The binder covered a face of the bacterial large ribosomal subunit protein uL18 built from β-strands, with loops and a helical stretch at its edges. All structures and binding outcomes described here were computed, and none was measured.

Target sequence: MKLKNRSSAKVTKRLKNKARIRKKVDGSAERPRLAVYRSGRHVYAQIIDDSTGKTLVSFSTLQGDIKAKNIDSAKKVGAELAKLALSKNIKNVVFDRSGYVFHGRVKAVADGAREAGLSF

Starting binder, a 66-residue minibinder: PNTAFRIMRHAIRELLESPRPRSRRDRRELRRMLRKMERAARRGAPAAELERLAHQADRLIDRIFS

Structure prediction before any mutation:
């Protein structure tokens, strides 16, 4: 009876908190938002123009030969995303850790993107 | 819309435009997931629902490309 299948209320509360956090981190056409989604197997990163709601650039460990689940792979995702962004003349972004702690794979995406030439 | 939802919706769009999902069944499942996500966005679904849909999309992609 101690099995907690009632985490829906906690998830709903956290999703409302995410909406509040998203309100604080908002991208524009001039400085679009670099956002991250971390799954158990993959890391997804996108650069989003919040004024139009369009994704300008995307990359993930699902693409190419990048093996998931480690910091080096996440850093590669950041670097490859940055290369795509620079090819489209996108250099200045706002980094959105998307409710995650700025550590591990999330930090590695940021580090890789910055090292490859994005400014934030 | 929720960031995780937006990311996963775009990921499915890209997969459907690529040759990577080889199976007609897998493509059908991805299209069904995308339509569900698009309907939720159009009706202004609550953030909790959008987050659940993002996780459903994540699990679907993991299964197809496992």
């Amino acid at each position: 009876m101690k099995l907690k299948n009632r985490s829906s209320a906690k998830v709903t509360k956290r999703l409302k908190n995410k909406a509040r956090i998203r309100k604080k981190v908002d991208g524009s056409a001039e400085r679009p938002r670099l956002a991250v989604y971390r799954s158990g197997r993959h890391v997804y990163a996108q650069i989003i123009d919040d004024s139009t709601g369009k994704t300008l650039v995307s990359f993930s460990t699902l693409q190419g030969d990048i093996k998931a689940k480690n910091i080096d792979s996440a850093k590669k995702v950041g670097a490859e995303l940055a290369k795509l962004a620079l090819s489209k003349n996108i250099k200045n972004v706002v980094f959105d850790r998307s409710g995650y702690v700025f550590h591990g794979r999330v930090k590695a995406v940021a580090d890789g993107a910055r090292e490859a030439g994005l400014s934030f | 819309p929720n960031t995780a939802f937006r990311i996963m919706r775009h990921a499915i769009r890209e997969l459907l435009e690529s040759p990577r999902p080889r199976s007609r069944r897998d493509r059908r499942e991805l299209r069904r997931m995308l339509r569900k996500m698009e309907r939720a966005a159009r009706r202004g679904a609550p953030a909790a629902e959008l987050e659940r849909l993002a996780h459903q999309a994540d699990r679907l992609i993991d299964r197809i490309f496992s």

The binder's first helix lay across the target's Tyr37, Tyr44 and Gln46, while its third helix and tail reached Tyr37, Arg41 and Leu62. A script chose the replacements, and each round was compared with the template, the best design up to that point.

## Round 1

Met8Gln/Glu14Leu/Ile61Phe/Ser66Ala: a worse binder, by prediction. No reliable pose emerged, so only the old contacts offered clues. Met8 had rested on the target's Tyr37 and Tyr44, which a polar glutamine might suit less well, and leucine could not keep Glu14's hydrogen bond to target Ser58. Ile61 had touched target Leu62.

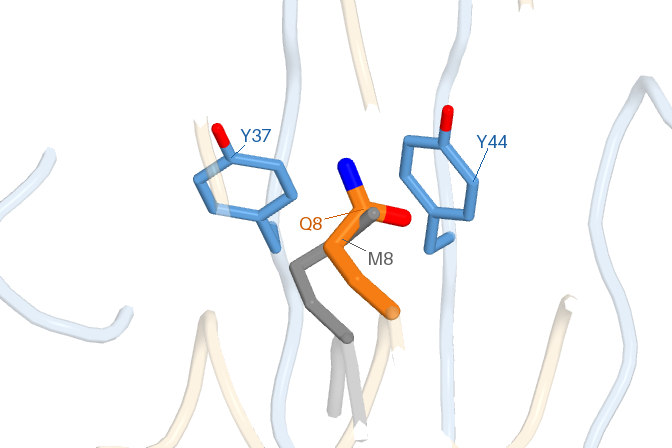
Met8Gln near target Tyr37 and Tyr44, with the old side chain gray, the new one orange and target residues blue. Dashes in these pictures mark polar contacts in a single prediction; the discussion ignores those that don't recur across predictions.

## Round 2

Incorporating Ala11Glu was predicted to boost affinity greatly. Like the alanine, this first-helix glutamate lay against target Tyr44, but it also reached Gln63 with a hydrogen bond. That added reach plausibly outweighed the loss of binder Glu14's bond to target Ser58 and binder Ile61's contact with target Leu62. This became the template.

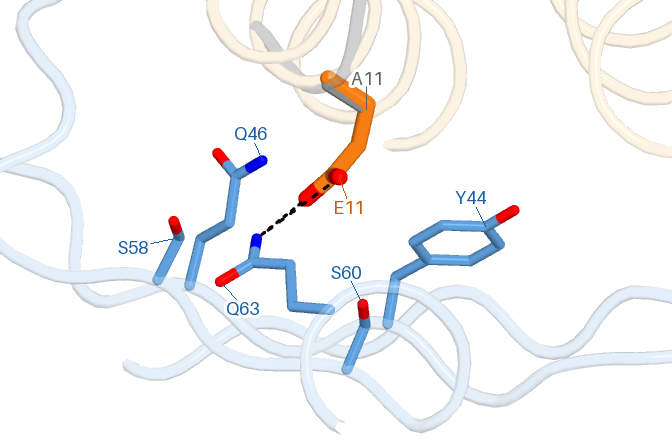
Ala11Glu with target Tyr44, Gln46, Ser58, Ser60 and Gln63.

## Round 3

The Ala4Asp/His10Tyr/Arg20Tyr form was modelled as gripping the target far less tightly. Its placement was uncertain. Aspartate put a charge where Ala4 had met target Tyr37, and the tyrosines may have disrupted His10's hydrogen bond to target Ser58 and Arg20's to the backbone of target Leu62.

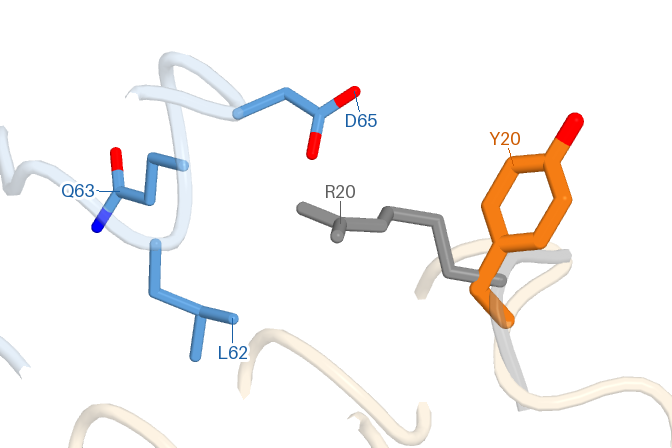
Arg20Tyr laid onto the earlier pose, with target Leu62, Gln63 and Asp65.

## Round 4

With His10Gln/Glu11Met/Asp58Gln/Ser66Asn, predicted affinity fell sharply. The binder adopted another pose. Gln58 bonded to the target's Gln46 and Thr55, whereas Asp58 had bonded to Tyr37. Met11 lay on target Tyr37 and Tyr44 without the bond to Gln63, Gln10 moved to target Leu62, and Asn66 met target Ser98. The new contacts apparently did not repay those lost.

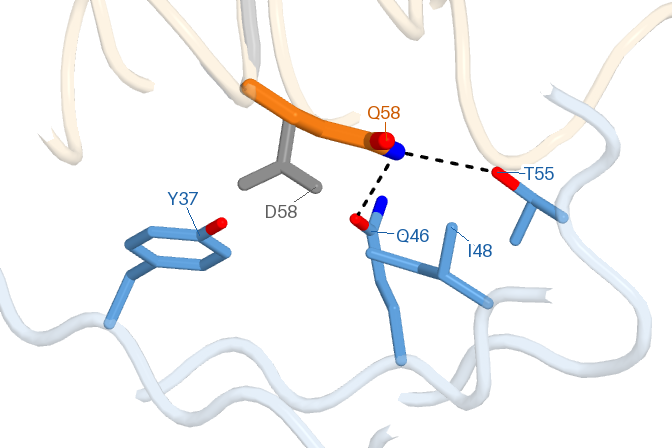
Asp58Gln with the old binder laid onto the new pose, showing target Tyr37, Gln46, Ile48 and Thr55.

## Round 5

For Ile7Thr/Glu11Ser/Arg20Lys, binding was expected to drop far below the template's. Thr7 kept the backbone bond to target Gln46 but lost isoleucine's packing against Ala35, Val36 and Gln46. Ser11 no longer bonded to target Gln63, and Lys20 found no stable partner. Shorter side chains at the centre probably left the interface underfilled.

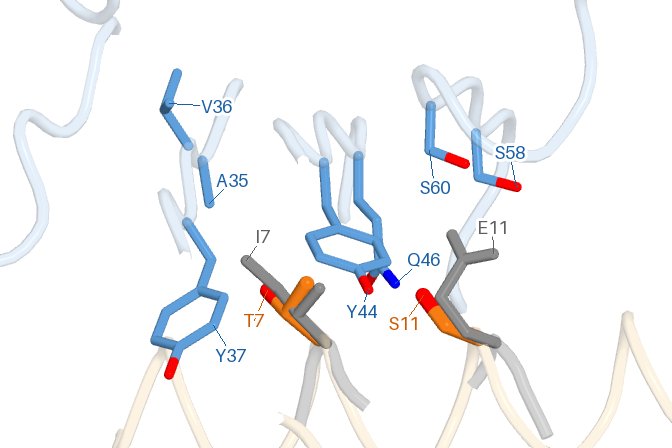
Ile7Thr and Glu11Ser with target Ala35, Val36, Tyr37, Tyr44, Gln46, Ser58 and Ser60.

## Round 6

As for Glu11Arg/Leu15Val/His55Leu/Phe65Ile, predicted binding suffered badly. The complex could not be modelled with confidence. Arginine reversed the charge at binder position 11, and both Leu15 and Phe65, which had covered target Leu62, became smaller β-branched residues. Either might have mattered, as might the loss of His55, which had touched target Tyr37.

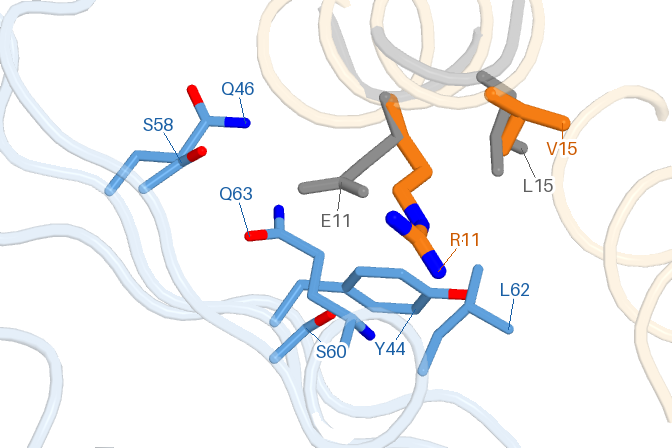
Glu11Arg and Leu15Val laid onto the earlier pose, with target Tyr44, Gln46, Ser58, Ser60, Leu62 and Gln63.

## Round 7

Ala4Leu/Leu15Ala/Arg20Gly/Asp62Gly: a weaker predicted binder. The pose changed, with Leu4 on the target's Gln46 and Ile48 rather than Tyr37, and Gly20 bonding through its backbone to target Thr12. Trimming binder positions 15, 20 and 62 removed side chains that had held target Leu62 and Arg41, which may have let the binder move.

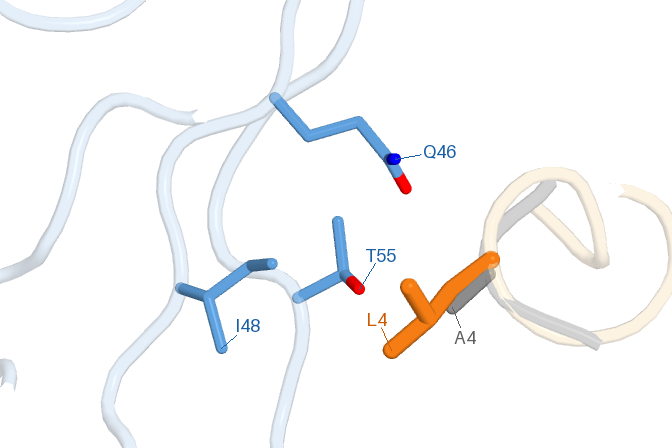
Ala4Leu with the old binder laid onto the new pose, showing target Gln46, Ile48 and Thr55.

## Round 8

Incorporating Arg6Ile/Met8Leu/Arg20Lys/Ser66Pro raised computed affinity greatly. Ile6 kept the contact with target Ile48 and gave up a salt bridge to Asp50, but no longer placed a positive charge beside Arg33. Leu8 stayed on the target's Tyr37 and Tyr44.

In the binder's loop, Lys20 traded a bond to the backbone of target Leu62 for contact with Gln63 and a salt bridge to Asp65. At the tail, Pro66 made a backbone bond to target Arg41, while binder Asp62 gained hydrogen bonds to target Ser39 and the Gly40 and Arg41 backbone. No replacement could be credited alone, and all were carried forward.

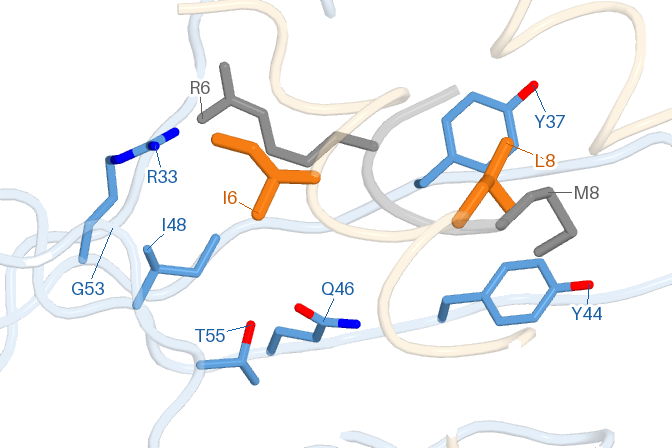
Arg6Ile and Met8Leu with target Arg33, Tyr37, Tyr44, Gln46, Ile48, Gly53 and Thr55.

## Round 9

The Ile7His/Leu15Tyr/Asp62Gln form was predicted to hold the target far more loosely. It had no dependable pose. A polar ring probably fitted poorly in Ile7's place against the target strands, tyrosine added bulk beside target Leu62, and glutamine may have upset Asp62's bonds to the target's Ser39–Arg41 loop.

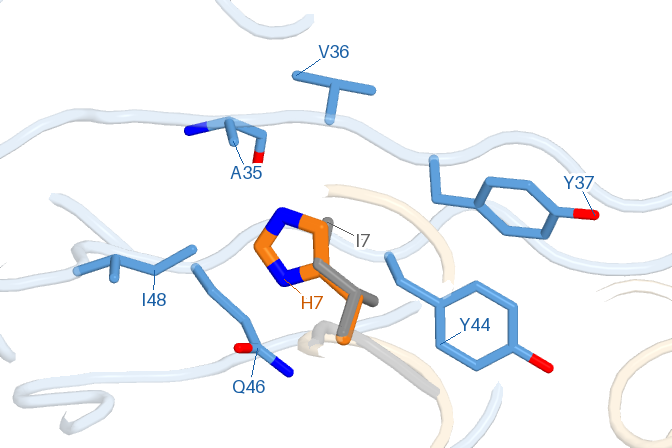
Ile7His laid onto the earlier pose, with target Ala35, Val36, Tyr37, Tyr44, Gln46 and Ile48.

## Round 10

With Asn2Ser, affinity was expected to decrease steeply. The model settled on no trustworthy pose. Asn2, just before the binder's first helix, had made no lasting target contact, so the contacts did not explain this result.

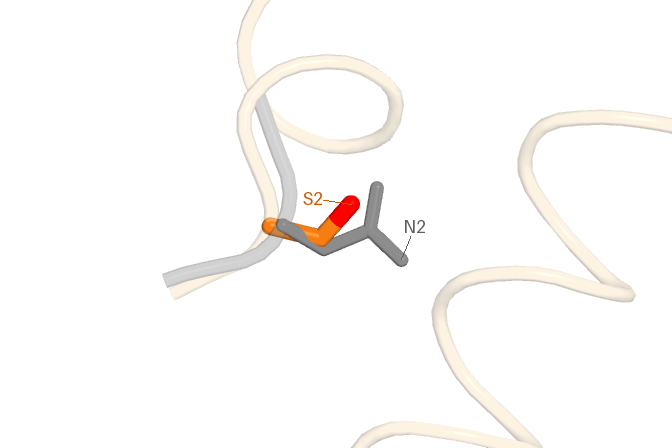
Asn2Ser laid onto the earlier pose, with no target residue close enough to draw.

## Round 11

For Pro1Asp/Leu8Met/Glu11Ala, binding was expected to stay about level with the template, which was kept. Met8 covered the same target tyrosines, and Asp1 sat near the like-charged target Asp96. Ala11 lost the bond to target Gln63, and binder Lys20 its salt bridge. However, binder Glu14 regained target Ser58 and binder Ile61 regained target Leu62, perhaps in compensation. Glu11 was therefore not indispensable in this setting.

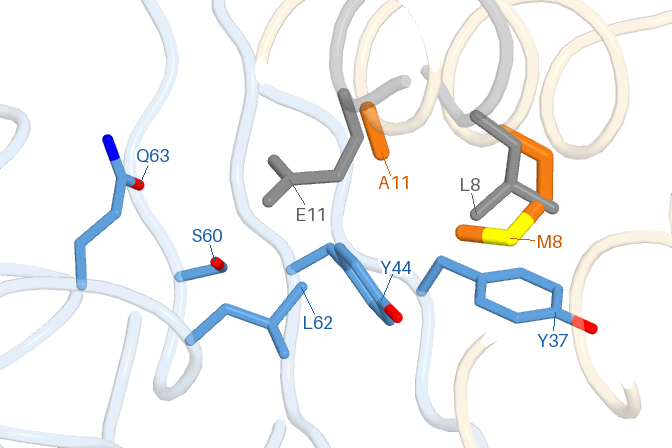
Glu11Ala and Leu8Met with target Tyr37, Tyr44, Ser60, Leu62 and Gln63.

## Round 12

As for Ala4Thr/Leu8Thr/Ile61Leu, modelled binding worsened greatly. In a different pose, Thr4 left target Tyr37 to bond with Gln46 and Thr55, and neither Thr8 nor Leu61 held a steady contact. The target's tyrosines plausibly needed a longer nonpolar partner at binder position 8.

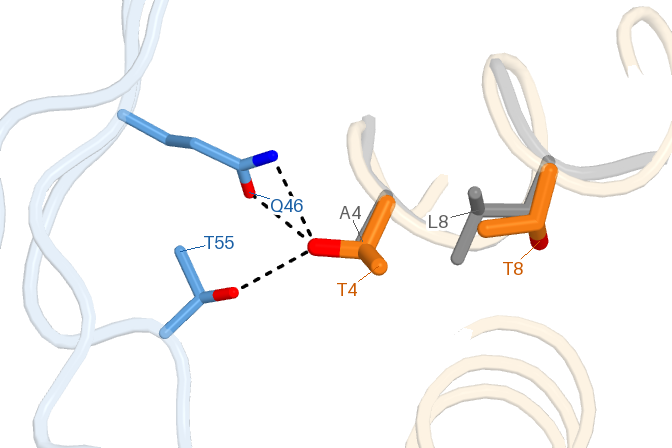
Ala4Thr and Leu8Thr with the old binder laid onto the new pose, showing target Gln46 and Thr55.

## Round 13

Glu51Gln/Asp58Trp/Pro66Gln: a much worse binder in the prediction. No pose was convincing. Asp58 had hydrogen-bonded to target Tyr37 and nestled against Ser39, a polar spot that tryptophan might crowd. The tail's proline was also lost, while Glu51 had had no steady partner.

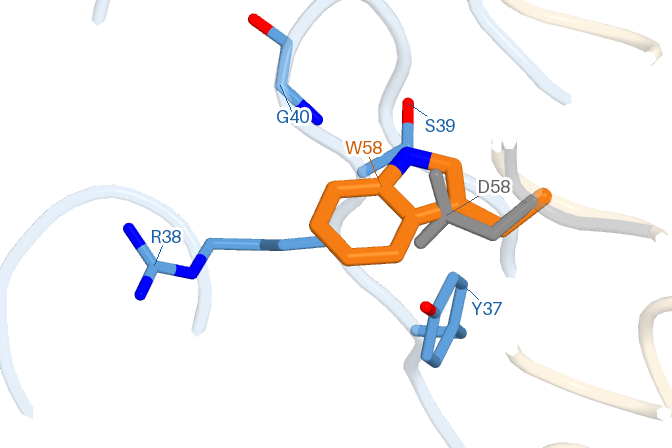
Asp58Trp laid onto the earlier pose, with target Tyr37, Arg38, Ser39 and Gly40.

## Round 14

Incorporating Asn2Ser/Glu51Asp/His55Arg was predicted to increase affinity. None of these positions touched the target consistently before or after, leaving the gain unexplained. Asn2Ser alone had fared very poorly in round 10, so its effect seemed to depend on context. The variant became the template.

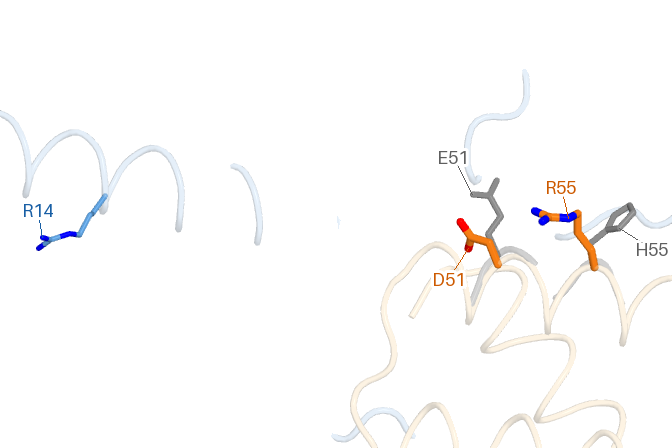
Glu51Asp and His55Arg with target Arg14.

## Round 15

The Glu11Asp form was computed to grip far less tightly. The pose shifted, and Asp11 formed a salt bridge with target Arg14 in place of glutamate's contacts with Tyr44 and Gln63. Charge alone was not enough. Since alanine had been tolerated, a carboxylate held too close to the helix may have been worse than none.

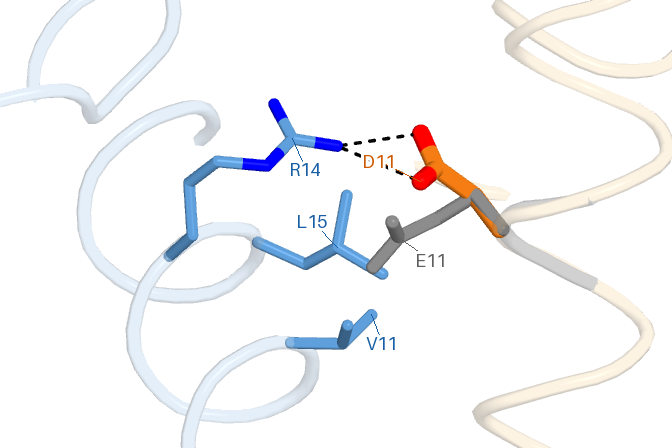
Glu11Asp with the old binder laid onto the new pose, showing target Val11, Arg14 and Leu15.

## Round 16

With Ile7Val, predicted affinity stayed roughly put, and the template was retained. Valine lost the target's Ala35 and Val36 but kept Tyr37, Tyr44 and Gln46, including the backbone bond. A branched nonpolar side chain apparently mattered more than isoleucine's full reach.

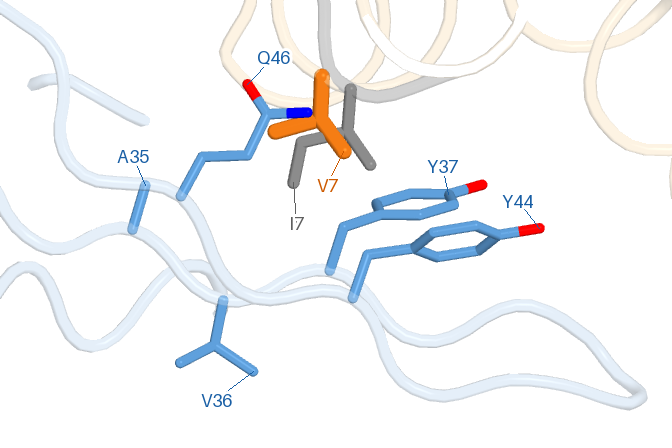
Ile7Val with target Ala35, Val36, Tyr37, Tyr44 and Gln46.

## Round 17

For Thr3Ser/Leu8Asn/Glu11Asn/Glu14Ser, binding was expected to fall well short of the template's, by a wide margin. Ser3 added a hydrogen bond to target Asp96, Asn11 bonded to target Gln46, and Ser14 took over target Gln63. But Asn8 lost target Tyr44, and binder Ile7 lost both that ring and Val36. The polar gains seemingly could not replace central packing.

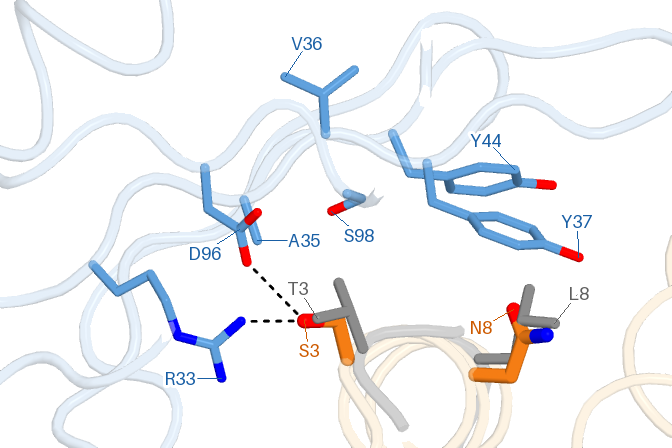
Thr3Ser and Leu8Asn with target Arg33, Ala35, Val36, Tyr37, Tyr44, Asp96 and Ser98.

## Round 18

As for Glu11Val/Asp62Trp/Phe65Ser/Pro66Glu, predicted binding deteriorated severely. Trp62 still leaned on target Arg41 but lacked aspartate's hydrogen bonds to that loop. Ser65 only grazed target Leu62 and lost the backbone bond to His42, and Glu66 had no stable contact. Val11 lost target Gln63 and binder Lys20 its salt bridge, so both edges of the site appeared to loosen.

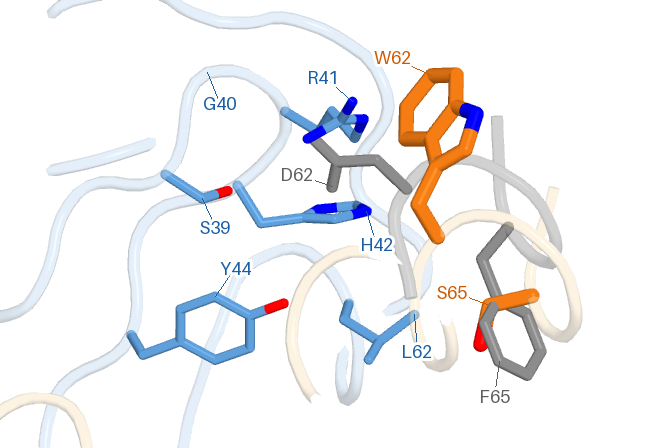
Asp62Trp and Phe65Ser with target Ser39, Gly40, Arg41, His42, Tyr44 and Leu62.

## Round 19

Ile6Arg/Leu8Met/Pro66Gln: a far poorer binder, as modelled. Arg6 bonded to the backbone of target Gly53 but again brought positive charge near Arg33. Gln66, like the proline in this template, only brushed target Arg41, yet binder Asp62 lost its bonds to target Ser39 and Gly40. Met8 kept its contacts and had been tolerated in round 11, making the other replacements likelier causes.

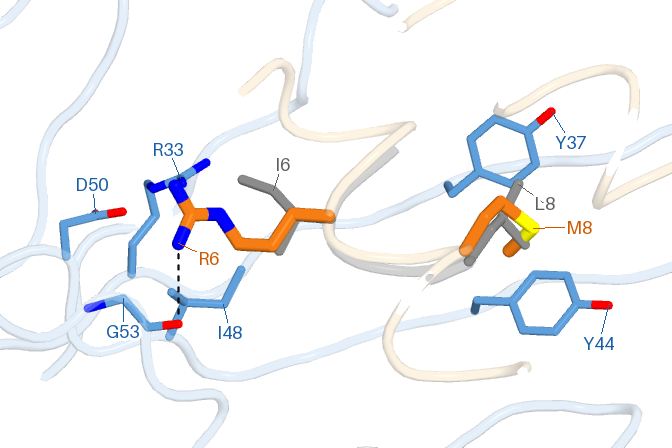
Ile6Arg and Leu8Met with the old binder laid onto the new pose, showing target Arg33, Tyr37, Tyr44, Ile48, Asp50 and Gly53.

## The final design

The best design came from round 14 and carried Asn2Ser/Arg6Ile/Met8Leu/Ala11Glu/Arg20Lys/Glu51Asp/His55Arg/Ser66Pro. It was predicted to bind far better than the start, with a confidently modelled interface.

Final sequence: PSTAFIILRHEIRELLESPKPRSRRDRRELRRMLRKMERAARRGAPAAELDRLARQADRLIDRIFP

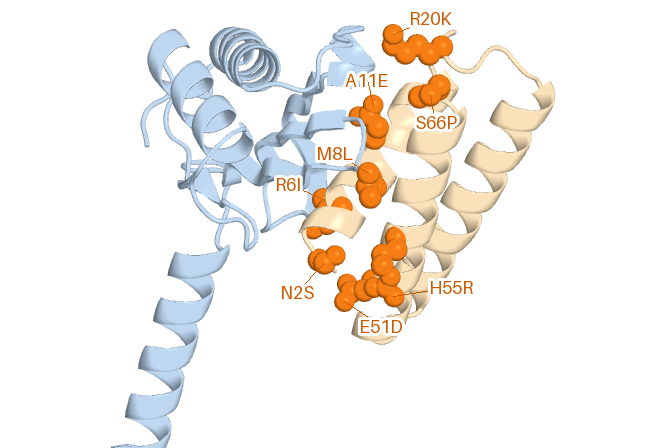
The final complex, with the target pale blue, the binder pale orange and side chains that differ from the start as orange spheres.

## What the target wants

The predictions favored nonpolar packing on the target's Tyr37 and Tyr44, with alanine at binder position 4, isoleucine or valine at 7, and leucine or methionine at 8. The best design also covered target Ile48 with Ile6 and target Leu62 with Leu15 and Phe65.

Around that centre they favored polar side chains of suitable length. Binder Glu11 reached target Gln63, His10 bonded to target Ser58, and Lys20 paired with target Asp65. Binder Asp58 held target Tyr37, and binder Asp62 held the target's Ser39–Arg41 loop, with proline ending the tail.

They disfavored aspartate at binder position 11 and, less certainly because these came in combinations, polar residues at 7 and 8, arginine at 6 beside target Arg33, tryptophan at 58 or 62, and smaller side chains over target Leu62. Even positions without contacts altered the predictions, so replacements there also need checking in context.